# Changing a nanobody's interface with lumazine synthase

This site on 6,7-dimethyl-8-ribityllumazine synthase from Verrucomicrobiota mixes nonpolar side chains with charged groups and exposed loop backbone. A binder has to cover the greasy parts without leaving polar groups buried and unpaired.

Target sequence: MSSQLPPRPESCTTPWRVAIVASLYNPIWVEGLVSHFESELRLICPQAKVQIHRVPGSFELPLAVELLAASREVDAVAAFGVLLNGETAHATLVAQAVTHALLESSLKHHLPVLHEVLLVQGEAQAAARCLEADLNRGTEAARAAVRMLRTVEGLRLPHPSQNA

Starting nanobody (VHH): QVQLVESGGGLVQAGGSLRLSCAASGFTVNDYLMYWYRQAPGKEREWVAAILPGTDITEYADSVKGRFTISRDNAKNTVYLQMNSLKPEDTAVYYCYVIVERQYWGQGTQVTVSA

Every structure and outcome here is a computational prediction, not a measurement. Numbering is sequential along each chain and follows no antibody scheme.

Initially, the binder's CDR2 covers target P27, I28, W29 and E31, while CDR3 meets target S35, H36 and S39. Binder Y35, Y37 and W47 gather around target L131. This nanobody is the first baseline, the best design so far, on which each new design is built and judged.

## I51R

Note on I51R: predicted binding goes down. Isoleucine and arginine at this CDR2 position both only graze target I28, but binder W47 loses its packing against target W29. The cost may therefore be indirect, with the long, charged side chain disturbing its neighbors. The baseline keeps I51.

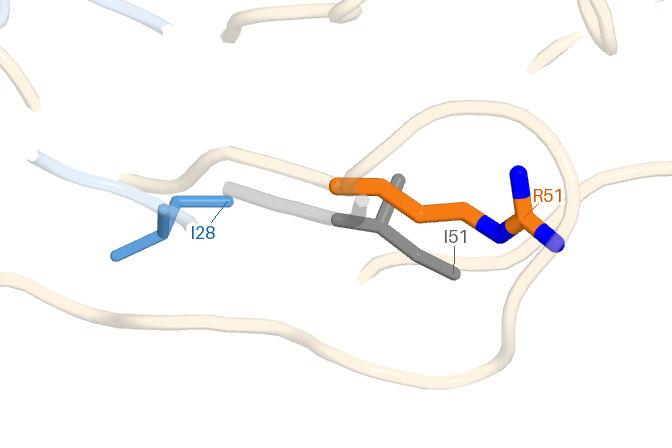
I51R beside target I28, with the old side chain gray, the new one orange and the target's residues blue. Throughout, dashed lines are the polar contacts of just the one model drawn; the text follows the consensus of the predictions, so the two can differ.

## I51T/L52R/E59D

When introduced into this binder, I51T/L52R/E59D is predicted to impair binding severely. In the baseline's CDR2, L52 rests against target P27, I28 and E31, and E59 against target I28 and W29. The new design cannot be placed reliably, so its contacts are unknown. Adding charge at 52 and shortening 59 could spoil this largely nonpolar packing, but no single change can be blamed. None is kept.

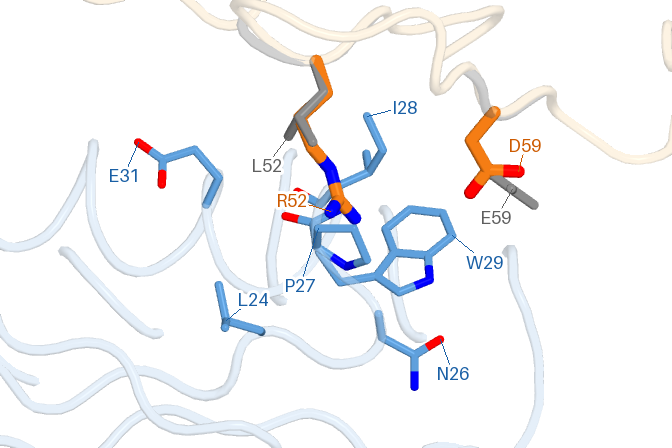
L52R and E59D overlaid on the baseline pose, near target P27, I28, W29 and E31.

## L52Y/Y97I/R102Q

L52Y/Y97I/R102Q greatly weakens predicted binding. Tyrosine adds bulk at binder position 52, and isoleucine cannot make the hydrogen bond that CDR3 Y97 forms with target H36. Binder R102 only skims target S39 to begin with. With no trustworthy model of the new complex, these effects cannot be separated. The baseline stands.

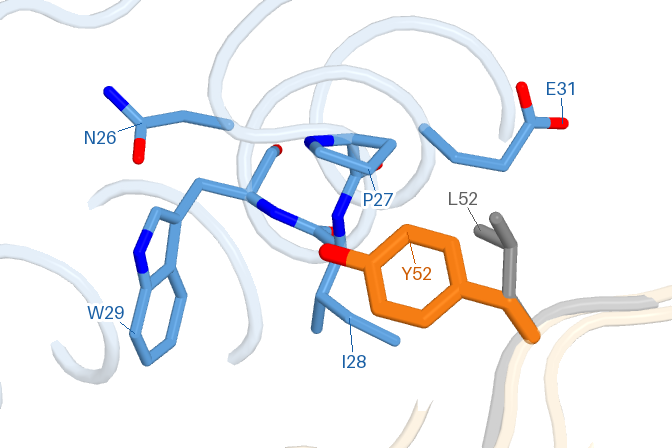
L52Y superimposed on the baseline pose, near target P27, I28, W29 and E31.

## L52N

When L52N is modeled, the complex is strongly destabilized, and no dependable binding arrangement emerges. Asparagine is close to leucine in size but polar, so the likely loss is nonpolar contact with target P27, I28 and the carbon stem of E31. The baseline retains L52.

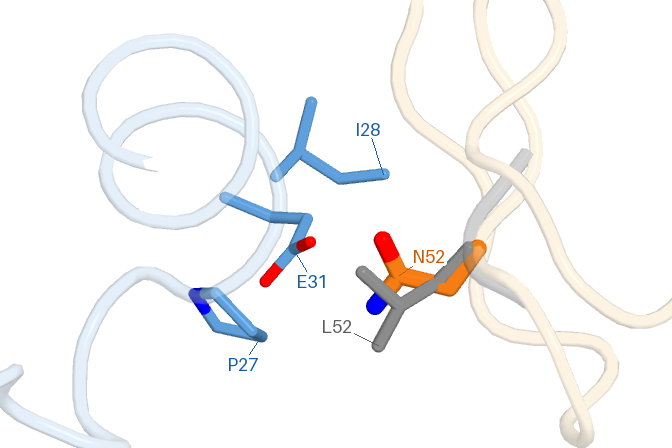
L52N laid onto the baseline pose beside target P27, I28 and E31.

## P53K/I57E/E101S

Assuming the binder acquires P53K/I57E/E101S, the complex is expected to be far more stable. In CDR2, P53 has no consistent partner, whereas K53 lies against target E31 and forms a salt bridge with it, despite the nearby positive charge of target R54. Binder E57 still leans on target P27. In CDR3, S101 gives up a backbone hydrogen bond to target S39.

Elsewhere, binder Y35 gains a hydrogen bond to the backbone of target L131, while binder Y37 shifts its own from there to target A133. Binder W47 trades target W29 for E132, and binder A50 leaves target I28. The salt bridge is a plausible source of the gain, though it is not isolated. All three changes enter the baseline.

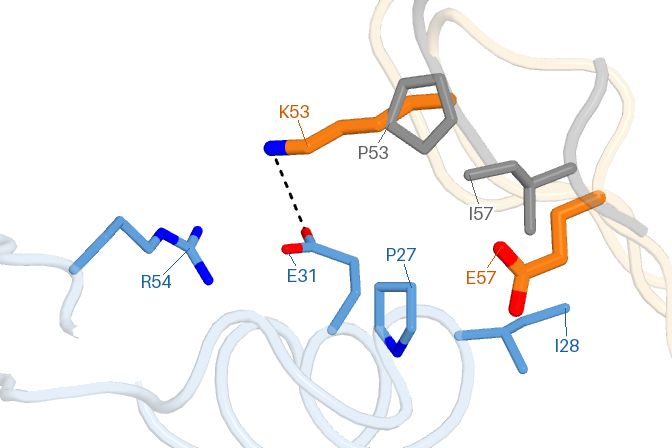
I57E and P53K with target P27, I28, E31 and R54.

## Y35R

Note on Y35R: computed binding goes up. Arginine at this CDR1 position preserves tyrosine's packing on target L131 and the hydrogen bond to its backbone, and adds a hydrogen bond to target H36, which binder Y97 relinquishes. Binder Y37 returns to the target L131 backbone, and binder Y97 and W105 settle against target A133. Arginine's reach and multiple donors probably help by linking two separate stretches of the target. Y35R joins the baseline.

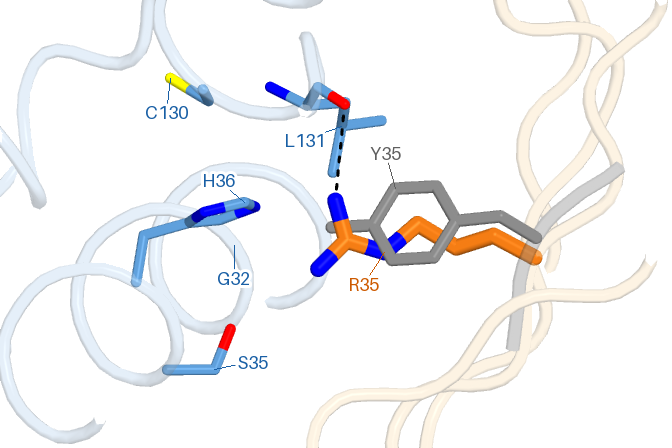
Y35R among target G32, S35, H36, C130 and L131.

## V100S

When introduced into this binder, V100S has essentially no effect on predicted binding. This CDR3 valine makes no persistent contact, and serine merely brushes target S39. Binder I99 gains packing and binder S101 a backbone hydrogen bond with that same residue, without evident benefit. The baseline keeps V100.

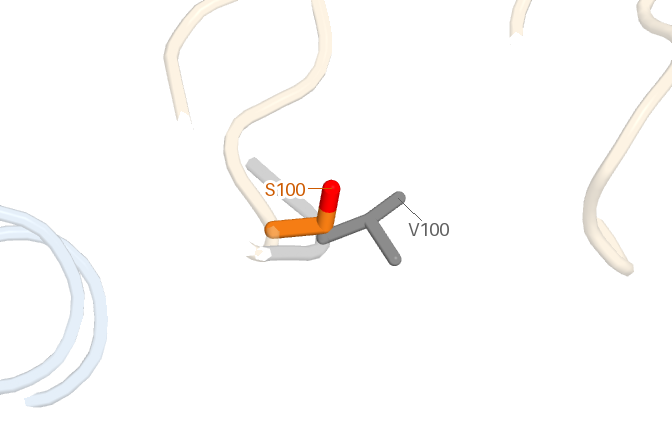
V100S, with no target residue near enough to draw.

## E59A

E59A strengthens predicted binding. Glutamate at this CDR2 position touches target I28 and W29 but sits near another negative charge, target E123. Alanine keeps both packing contacts and removes the charge, which suggests that the carboxylate is a liability and a methyl group suffices. E59A is carried forward.

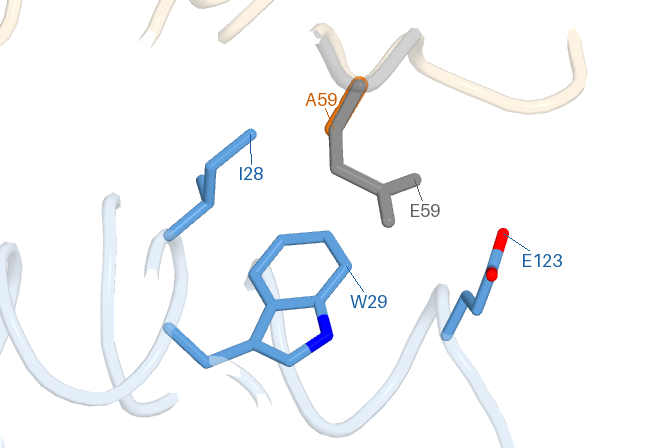
E59A with target I28, W29 and E123.

## E57I

When E57I is modeled, the complex is about as stable as before. Glutamate lies against target P27 and I28, while the restored isoleucine holds only I28, which binder A50 also regains. A more hydrophobic side chain apparently brings no net advantage here. E57 stays.

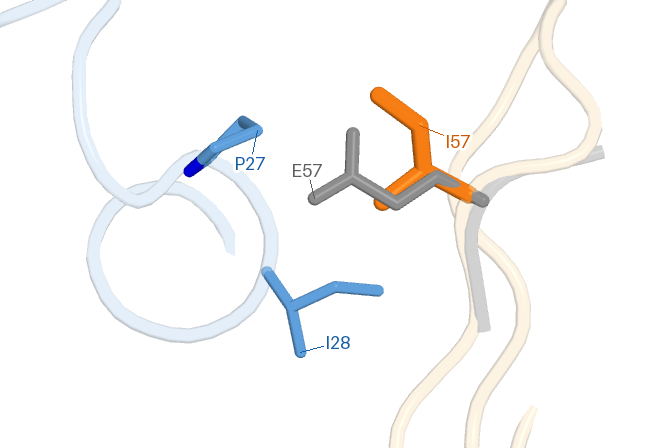
E57I beside target P27 and I28.

## R35Y/E57Y/S101D

Assuming the binder acquires R35Y/E57Y/S101D, the complex is expected to be less stable. Binder Y35 maintains both interactions with target L131 but lacks arginine's hydrogen bonds to target S35 and H36. Binder Y57 still covers target P27 and I28, and binder D101 hardly reaches target S39. Nearby contacts also shift, with binder W105 leaving target A133. The missing hydrogen bonds are a likely cause, though this design alone cannot establish that. The baseline is unchanged.

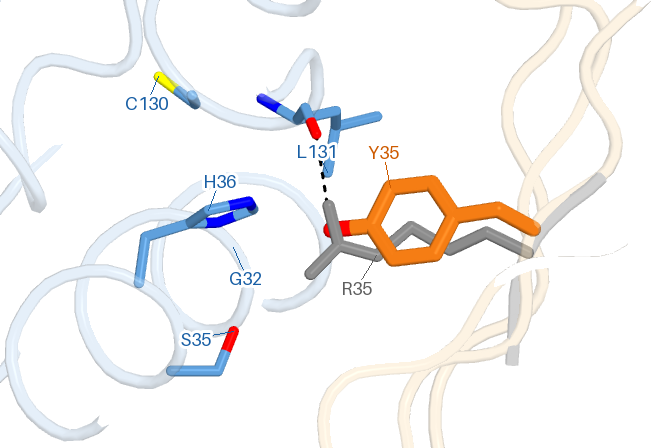
R35Y, from the triple change, with target G32, S35, H36, C130 and L131.

## R35Y

Note on R35Y alone: predicted binding goes down. Tyrosine still rests on target L131, but the hydrogen bonds from this position to target S35, H36 and the L131 backbone disappear. New bonds from binder Y97 to target H36 and from binder Y37 to the target A133 backbone apparently do not compensate. This supports a role for arginine's hydrogen-bond network, and R35 remains.

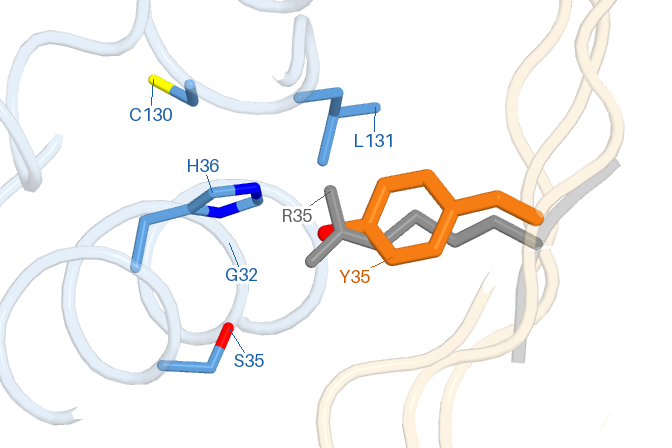
R35Y alone, with target G32, S35, H36, C130 and L131.

## I99T

When introduced into this binder, I99T impairs modeled binding. This CDR3 isoleucine lies across target S35 and H36, whereas the smaller, polar threonine contacts target S35 and S39. Binder R35 also loses its hydrogen bond to the target L131 backbone. Isoleucine's bulk may both cover the histidine and help position the arginine. The baseline keeps I99.

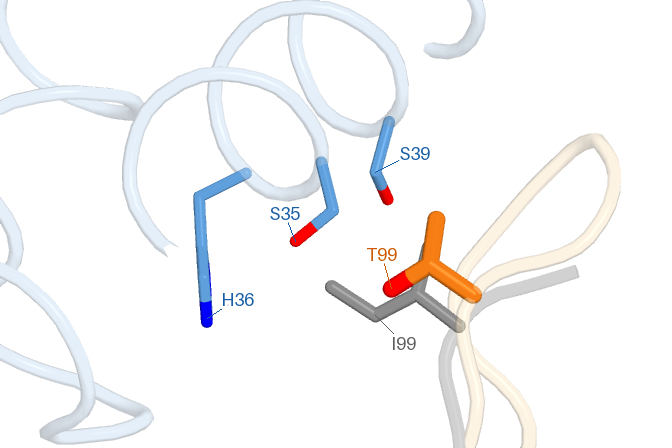
I99T against target S35, H36 and S39.

## E57R

E57R leaves predicted binding about the same. Arginine retains contact with target P27 and loses it with target I28. Since reversing the charge matters so little, the tip of this side chain probably faces solvent. The change is not adopted.

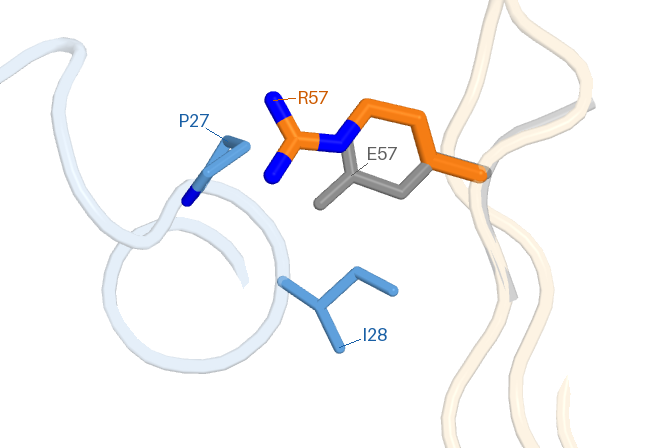
E57R beside target P27 and I28.

## Q103H

When Q103H is modeled, the complex is essentially unaffected. Both CDR3 side chains make only glancing contact with target H36, S39 and A133. Binder S101 gains a backbone hydrogen bond to target S39 while binder R35 loses its bond to target S35, possibly an even trade. Q103 stays.

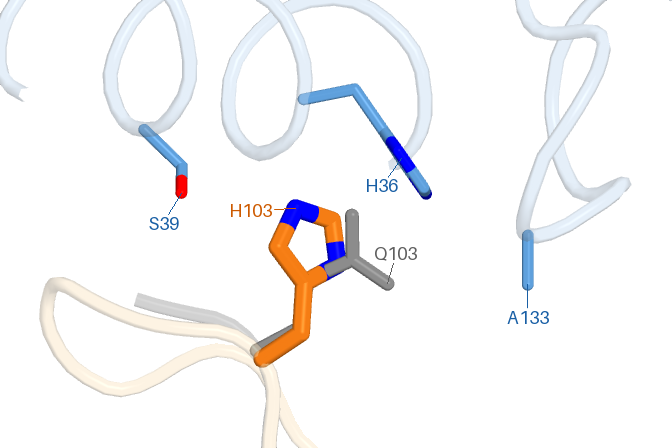
Q103H near target H36, S39 and A133.

## S101Q

Assuming the binder acquires S101Q, the complex is expected to be about as stable as before. Serine skirts target S39 and R42, and the longer glutamine only skirts S39, consistent with a position at the edge of the interface. S101 is retained.

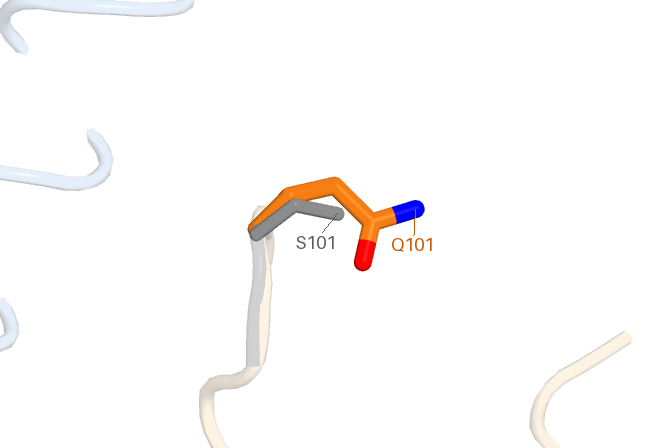
S101Q, with no target residue close enough to show.

## The final design and what the target wants

The best design overall carries Y35R/P53K/I57E/E59A/E101S. It is predicted to bind far better than the starting nanobody, and its interface is modeled with confidence.

Final sequence: QVQLVESGGGLVQAGGSLRLSCAASGFTVNDYLMRWYRQAPGKEREWVAAILKGTDETAYADSVKGRFTISRDNAKNTVYLQMNSLKPEDTAVYYCYVIVSRQYWGQGTQVTVSA

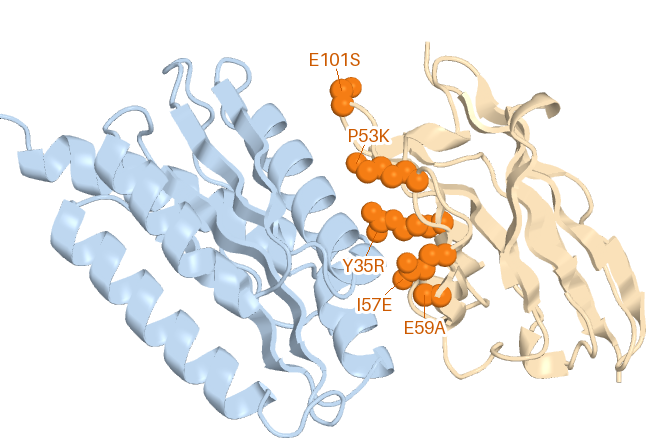
The final complex, with the target pale blue, the binder pale orange and side chains that differ from the start as orange spheres.

The predictions favor nonpolar packing combined with well-placed polar partners. On the binder, that means leucine at 52 over target P27 and I28, a small uncharged residue at 59 against target I28 and W29, and isoleucine at 99 over target S35 and H36. Arginine is preferred to tyrosine at 35, where it connects target S35 and H36 to the L131 backbone. Lysine at 53 pairs with target E31, though its benefit is seen only alongside other changes.

The binder's framework, never varied here, completes the interface: Y37, W47 and W105 sit around target L131 and A133, and K65 forms a salt bridge with target E123. Binder position 57 accepts acidic, basic or nonpolar side chains, and the single changes at 100, 101 and 103 matter little. The predictions favor avoiding arginine at 51, a polar replacement at 52, an acid at 59 and a smaller, polar side chain at 99.